Student: The target is a secreted glycoprotein with this sequence: MNRRTLLRRTAAASVALPLAGCLRSGNDEAGLTVAESTYEEGENGNAVVVATVSNPSGREASGTLYVNTEFDDESYTRVREITLGPNETTVVRVEYDVAYDDVTNASWNTDIVED

The starting binder is an antibody Fv: VH: EVQLVESGGGLVQPGGSLRLSCAASGFTFSKFWMNWVRQAPGKGLEWVGEIANKANSYTTHYAESVKGRFTISRDDSKNSLYLQMNSLKTEDTAVYYCARERVVDIGGRKWRTILNPWGQGTTVTVSS VL: DIVMTQTPLSLSVTPGQPASISCKSSQSLTDPKLGNYLNWVLQKPGQSPQRLIYEASVRSSGVPDRFSGSGSGTDFTLKISRVEAEDVGVYYCMQSLSLITFGQGTKLEIK

Folding the sequences together gives this model.
Amino acid sequence: MNRRTLLRRTAAASVALPLAGCLRSGNDEAGLTVAESTYEEGENGNAVVVATVSNPSGREASGTLYVNTEFDDESYTRVREITLGPNETTVVRVEYDVAYDDVTNASWNTDIVED
Amino acid sequence: EVQLVESGGGLVQPGGSLRLSCAASGFTFSKFWMNWVRQAPGKGLEWVGEIANKANSYTTHYAESVKGRFTISRDDSKNSLYLQMNSLKTEDTAVYYCARERVVDIGGRKWRTILNPWGQGTTVTVSS
Amino acid sequence: DIVMTQTPLSLSVTPGQPASISCKSSQSLTDPKLGNYLNWVLQKPGQSPQRLIYEASVRSSGVPDRFSGSGSGTDFTLKISRVEAEDVGVYYCMQSLSLITFGQGTKLEIK
């Protein structure tokens, strides 16, 4: 098990970077939430961030998922459109043109802005 | 849920004018950039122009083929997008679509996801 | 303006067989930090266009996973692993790095 991977899980505590206008997502009233995210090697040997997005609400929700990553001293941002019906879940995979084995330090965070 | 509905198409003579409308619903219209795209009969898609959201001062850009003749505007209070077409030519004959564009500013660069969704289109025929 | 060139312009495919469409741009559409400014649009017969894929490889909601996009720089590909009758229509690539331009379109027909 890679210690870098363990330090980047969202299940316990994540390092949140302040964003302009950043707000804590609501509780059960929030439409879209990131249930978890992981960092892994893809089939091509490239770095991949995998985010699980869920809609625990009783209504359809849509928004924009931001995946911010830093591989060593290089920063990346990927943006994804999300639309989920009630209680639906989807898995978002973001592949980078960066070899997994070349990355010494990886960090990432996610944020959702609802439409 | 998200809907775009164009209207205002019709038959017009060369040199004439026509104003198209696009009514938006199901999303926060003022947050999005909007585009016009056209398709001449039996031909491919051609981008006509765009208008930015309020945060980007409603800046407009046009394809060279329509610059100076067409004007894009919007009224966020009415969730409406407009295309004013002047000095119309027969080559302007097409189905005109409006389409939504999401633009995100990141570190001084724009990430863009376009064109989703598209309206159903409205037909403009320029003929003597 | 960025010129987008599609090949082939017409494609006739037996149901269940794969299809592949190439799109080449006159300049790179890749931002190393933000991704690719390349999109695929489908116009089915008698319908308005609908976006299939954005950022070269990201499927829009509701698009079947038999559709896949790939590529970077100036060379991009749309693949359909197993063509179905509902896939008929005209496929356009489209760049959003600068003022939007489309490829010429590729008409997909069932043989």

Where do they meet?

Tutor: Mostly along the target's strands. Target Tyr66, Thr77 and Val79 offer packing surfaces to CDR-H3, the third VH loop, whose Arg102 also forms salt bridges with target Glu81 and Asp115. VL adds more charge pairs: its Lys33 with target Glu74, its Arg51 with Glu81, and its Glu55 with Arg78 and Arg80. Numbering runs sequentially along each chain. All structures and outcomes here are computed, not measured.

Student: What happens with VH isoleucine 106 to valine, together with VH isoleucine 114 to glycine?

Tutor: This candidate scores far above the start and becomes the current lead. The smaller Val106 rests against target Thr77, as isoleucine does, and position 114 has no steady target contact before or after. VH Val104 gains packing with target Val79, while VL Pro32 loses a backbone hydrogen bond to target Arg78. Glycine's flexibility may let the loop settle differently, but neither replacement can be credited alone.

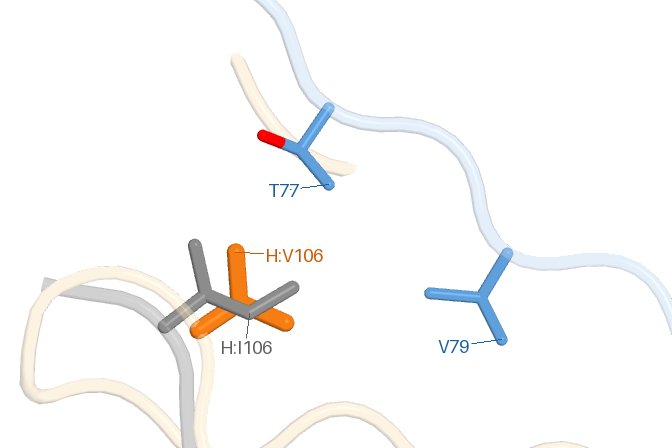
VH isoleucine 106 to valine, with the old side chain gray, the new one orange, and target Thr77 and Val79 blue. Throughout, dashed lines are the polar contacts of just the one model drawn; the text counts only contacts that most of the models share.

Student: What about VH valine 106 to leucine with VL glutamate 55 to tryptophan?

Tutor: The modelled interaction gets far weaker, so the current lead stays. Leu106 lies against target Tyr66 instead of Thr77, and VH Val104 loses target Val79. Trp55 only grazes target Val79 and Arg80, whereas glutamate pairs with Arg78 and Arg80. Removing a negative charge beside those arginines is a plausible cause, though the leucine may contribute.

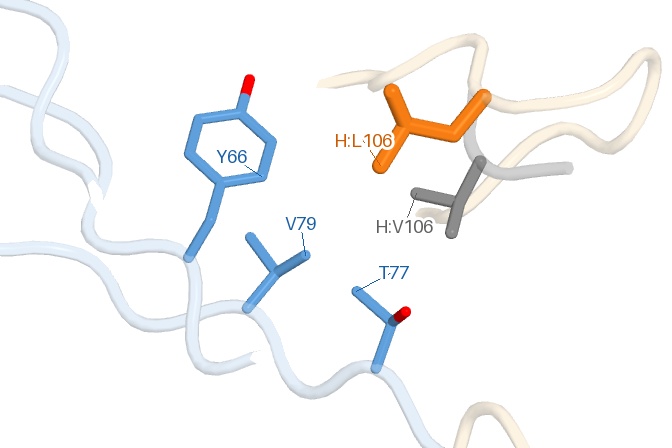
VH valine 106 to leucine, with target Tyr66, Thr77 and Val79.

Student: And VL valine 58 to isoleucine?

Tutor: It scores below the current lead and is dropped. Either side chain sits against target Arg80, but with isoleucine, VL Tyr54 loses its own contact with that arginine. The extra carbon may disturb an already close fit.

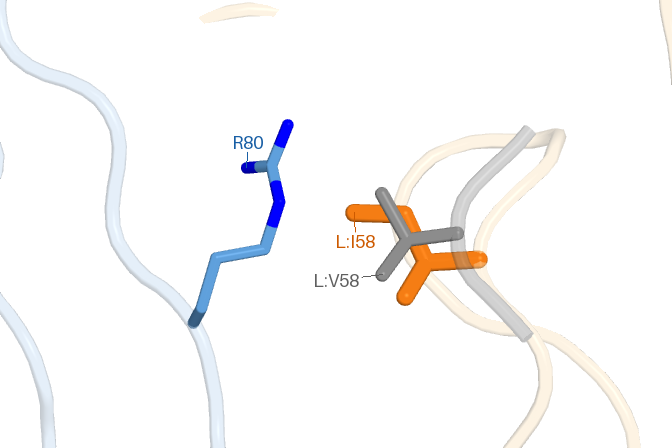
VL valine 58 to isoleucine, beside target Arg80.

Student: How does VL lysine 33 to leucine fare alongside VL glutamate 55 to tryptophan?

Tutor: By the model, this candidate is far less likely to bind, and neither replacement is kept. In the current lead, Lys33 makes backbone hydrogen bonds with target Thr77 and Arg78, and Glu55 pairs with target Arg78 and Arg80. The candidate cannot be placed reliably on the target, so its contacts are unknown. Both candidates carrying Trp55 fall far behind, which casts suspicion on it without isolating it.

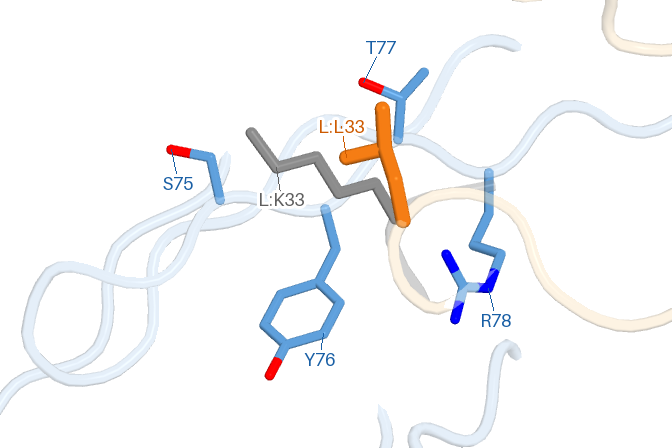
VL lysine 33 to leucine, with target Ser75, Tyr76, Thr77 and Arg78.

Student: What does VL leucine 34 to tryptophan do?

Tutor: The modelled interaction gets weaker, and leucine stays. Leucine only brushes target Thr77 and Arg78, while the large tryptophan ring settles against Thr77. That added contact does not explain the decline.

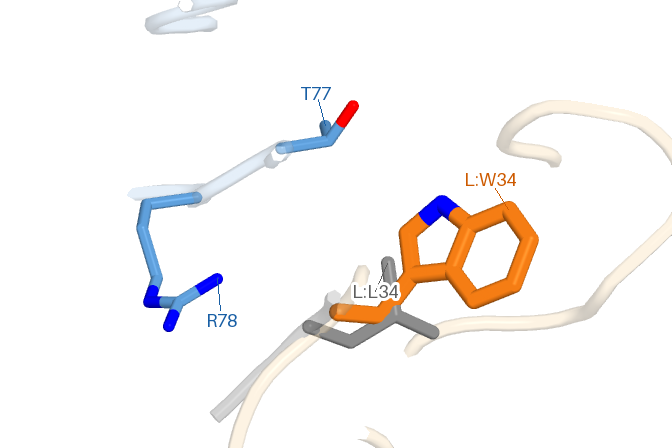
VL leucine 34 to tryptophan, near target Thr77 and Arg78.

Student: And VL tyrosine 54 to proline, in the framework?

Tutor: That scores below the current lead, which stands. Tyrosine lies against target Arg80 and Glu81 and hydrogen bonds to the Glu81 backbone. Proline keeps none of this, and VH Arg102 also loses packing with target Thr64. Proline probably lacks the reach needed here, and its rigid ring may alter the local backbone.

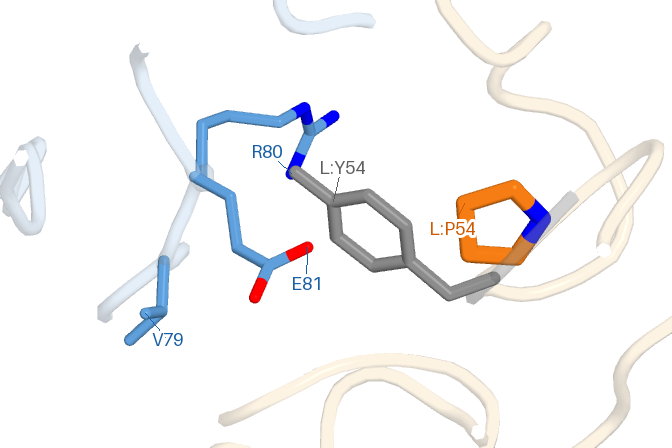
VL tyrosine 54 to proline, with target Val79, Arg80 and Glu81.

Student: What comes of VL proline 32 to arginine?

Tutor: The model finds it more likely to bind, and it becomes the current lead. Proline merely skims target Tyr76 and Arg78, whereas arginine reaches from CDR-L1 to form a salt bridge with target Glu74. That pairing of opposite charges probably outweighs the packing lost between VH Arg102 and target Thr64.

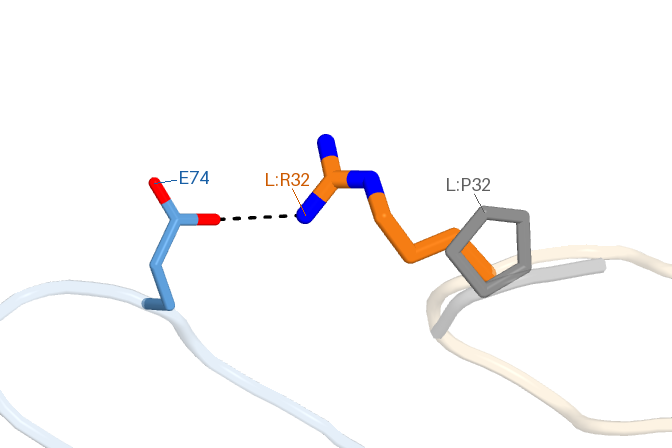
VL proline 32 to arginine, beside target Glu74.

Student: How about VH valine 106 to serine?

Tutor: This candidate scores below the current lead, so valine remains. Serine still touches target Thr77 and adds a hydrogen bond to it. Elsewhere, VH Arg102 regains packing with target Thr64, while VH Thr113 loses packing with target Glu81. A hydroxyl must give up water to bond at an interface, so the new bond may not repay the loss of valine's nonpolar surface.

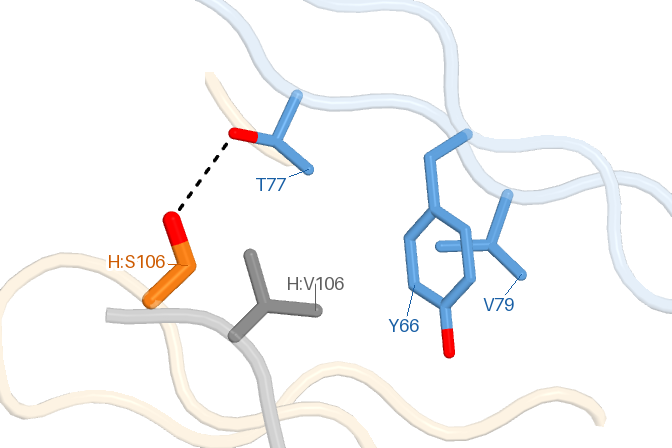
VH valine 106 to serine, with target Tyr66, Thr77 and Val79.

Student: What follows from VH threonine 28 to lysine plus VH valine 104 to phenylalanine?

Tutor: The modelled interaction becomes much weaker, and both are discarded. Thr28 has a glancing contact with target Asp115, and lysine finds no steady partner. Phe104 keeps valine's contacts with target Tyr66 and Val79 and adds Thr64, but VH Thr113 loses packing with target Glu81. The ring may crowd the loop, although the two effects cannot be separated.

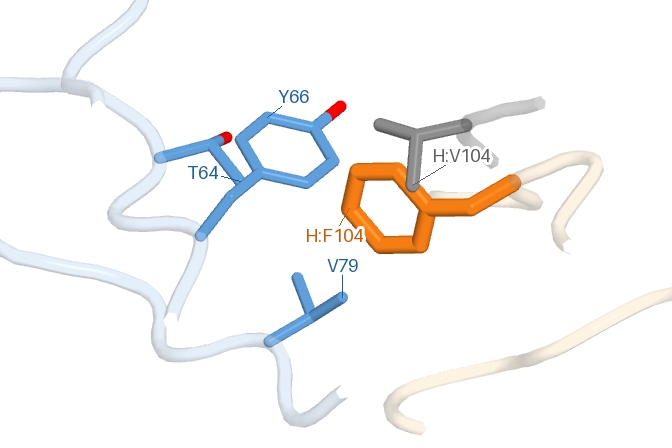
VH valine 104 to phenylalanine, with target Thr64, Tyr66 and Val79.

Student: And VH arginine 102 to methionine?

Tutor: Binding is less likely, by the model, so arginine stays. Methionine touches target Thr64 but gives up arginine's hydrogen bond there and its salt bridges with Glu81 and Asp115. VL Lys33 gains contact with target Tyr76, yet VH Val104 loses target Val79, and both VH Thr113 and VL Tyr54 lose packing with Glu81. This wider loosening may matter as much as the missing charge.

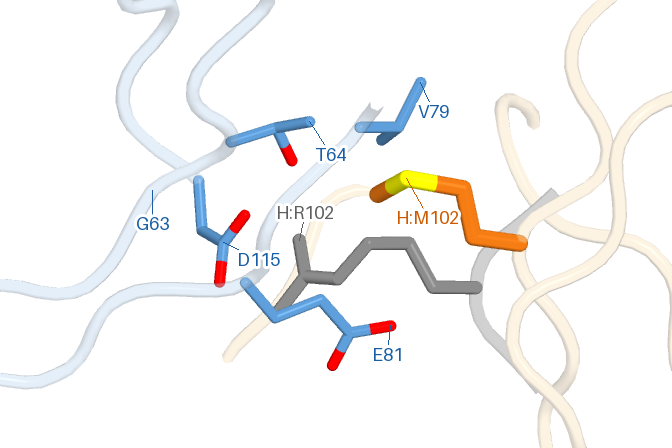
VH arginine 102 to methionine, with target Gly63, Thr64, Val79, Glu81 and Asp115.

Student: What about VH threonine 113 to leucine with VL serine 96 to threonine?

Tutor: The modelled interaction gets stronger, and both replacements enter the current lead. Leu113 gives up threonine's hydrogen bond to target Glu81 but still lies against it, and now reaches Val79. VL Lys33 gains packing with target Tyr76, while VL Tyr54 loses packing with Glu81. VL position 96 has no steady target contact either way. The nonpolar pairing of leucine with Val79 is a plausible explanation, but no candidate isolates it.

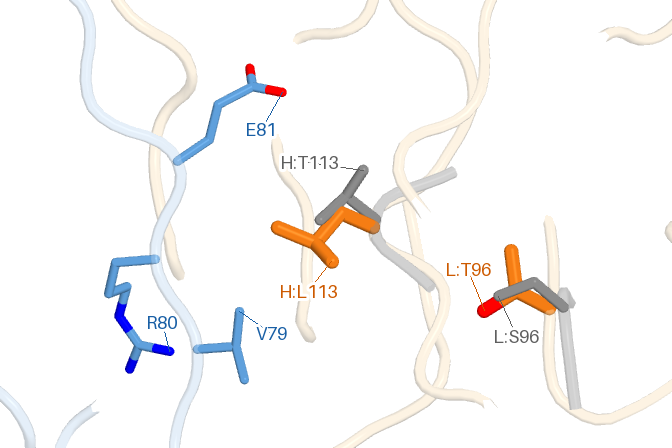
VH threonine 113 to leucine and VL serine 96 to threonine, with target Val79, Arg80 and Glu81.

Student: How does VH tryptophan 111 to isoleucine compare?

Tutor: It scores above the current lead and takes its place. Both side chains meet target Val79, and VH Leu113 loses its contact with target Glu81. A compact, branched side chain may fit the valine more comfortably than a broad ring, but the contacts alone do not account for the gain.

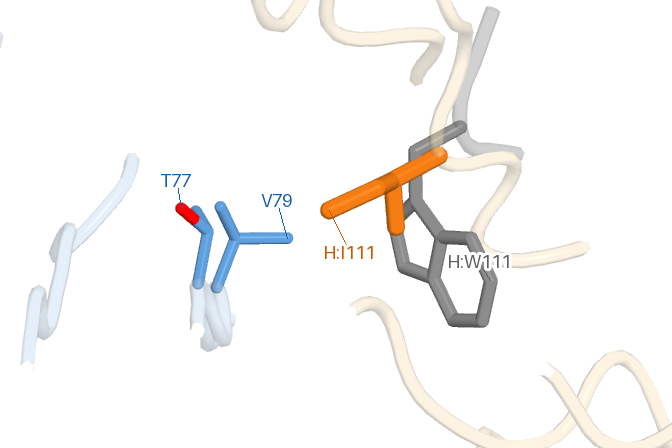
VH tryptophan 111 to isoleucine, near target Thr77 and Val79.

Student: What happens with VH arginine 102 to histidine?

Tutor: It scores about level with the current lead, which is retained. Histidine lacks the salt bridges with target Glu81 and Asp115, but hydrogen bonds to Glu81 and touches Thr64. VH Leu113 regains Glu81 and VL Arg32 bonds to the backbone of target Asp97, while VH Phe32 loses Asp115. These gains and losses may roughly cancel.

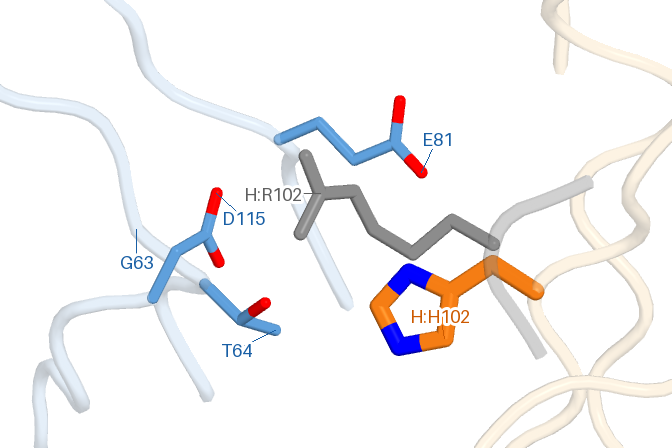
VH arginine 102 to histidine, with target Gly63, Thr64, Glu81 and Asp115.

Student: And VL lysine 33 to histidine?

Tutor: The modelled interaction is essentially unchanged, and lysine stays. Histidine preserves the packing with target Tyr76 and the backbone hydrogen bonds with Thr77 and Arg78, adding a hydrogen bond to Glu74. Much of this position's contribution may come through its backbone, which both residues supply.

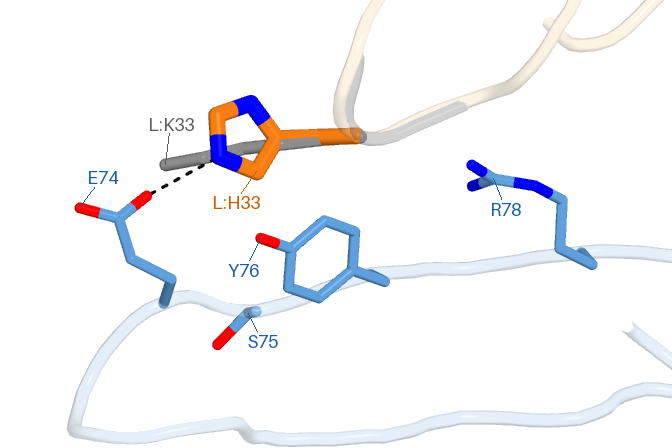
VL lysine 33 to histidine, with target Glu74, Ser75, Tyr76 and Arg78.

Student: What does VH arginine 100 to asparagine do?

Tutor: By the model, it is about as likely to bind, and it is not carried forward. Arginine only grazes target Glu81, and asparagine has no lasting contact, so there seems to be little to lose.

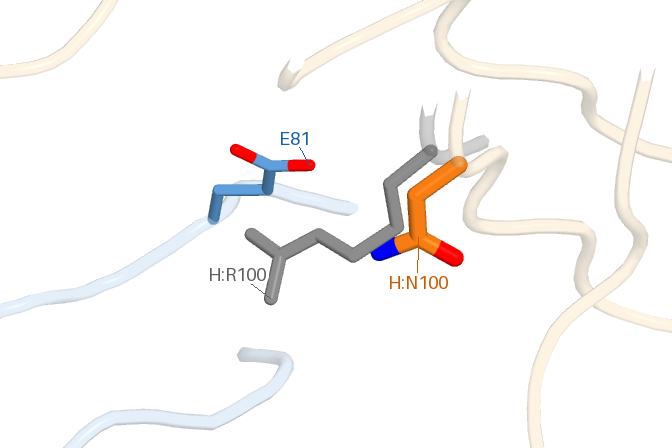
VH arginine 100 to asparagine, near target Glu81.

Student: How about VH arginine 102 to leucine?

Tutor: It scores about the same, leaving the current lead in place. Leucine cannot make arginine's salt bridges or side-chain hydrogen bond, but it rests against target Thr64 and Glu81, and VH Leu113 regains Glu81. A positive charge therefore seems dispensable in this setting. Histidine and leucine both keep contact with Glu81, which methionine loses, and that may explain the difference. However, the methionine candidate has different neighbours at VH 111 and 113, so the comparison is imperfect.

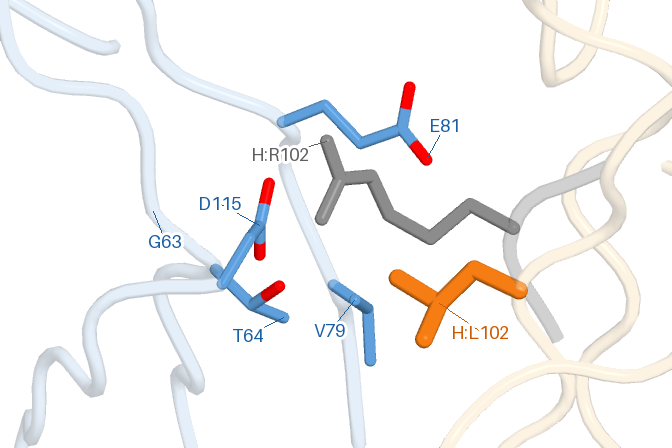
VH arginine 102 to leucine, with target Gly63, Thr64, Val79, Glu81 and Asp115.

Student: Which candidate is best overall?

Tutor: The one combining VH Val106, Ile111, Leu113 and Gly114 with VL Arg32 and Thr96. It scores far above the start, and its interface is predicted with confidence. Its sequence is: VH: EVQLVESGGGLVQPGGSLRLSCAASGFTFSKFWMNWVRQAPGKGLEWVGEIANKANSYTTHYAESVKGRFTISRDDSKNSLYLQMNSLKTEDTAVYYCARERVVDVGGRKIRLGLNPWGQGTTVTVSS VL: DIVMTQTPLSLSVTPGQPASISCKSSQSLTDRKLGNYLNWVLQKPGQSPQRLIYEASVRSSGVPDRFSGSGSGTDFTLKISRVEAEDVGVYYCMQTLSLITFGQGTKLEIK

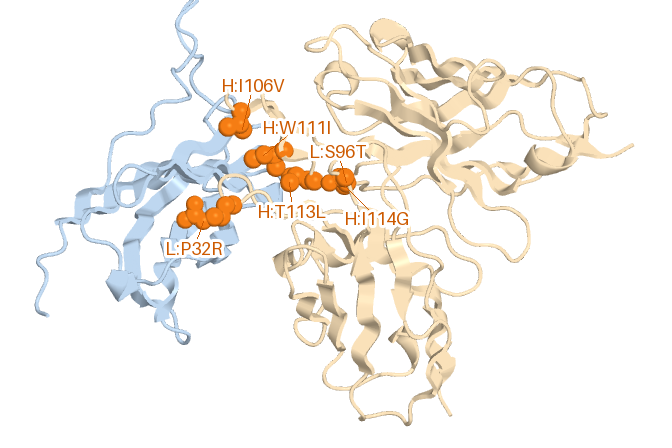
The final complex, with the target pale blue, the binder pale orange, and side chains that differ from the start as orange spheres.

Student: What does this target want from a binder?

Tutor: The predictions favor moderately sized nonpolar side chains in CDR-H3: VH Val104 against target Tyr66 and Val79, Val106 against Thr77, and Ile111 and Leu113 against Val79. VH 102 appears to need contact with both target Thr64 and Glu81, which arginine, histidine or leucine can provide.

In VL, they favor complementary charges: Arg32 for target Glu74, Arg51 for Glu81, and Glu55 for Arg78 and Arg80. They also favor keeping VL Tyr54 and Val58 against target Arg80, along with the backbone hydrogen bonds at VL 33.

They argue against serine at VH 106, methionine at VH 102, proline at VL 54, tryptophan at VL 34 and isoleucine at VL 58. Large rings at VL 55 and VH 104 also look worth avoiding, though that evidence comes only from paired replacements.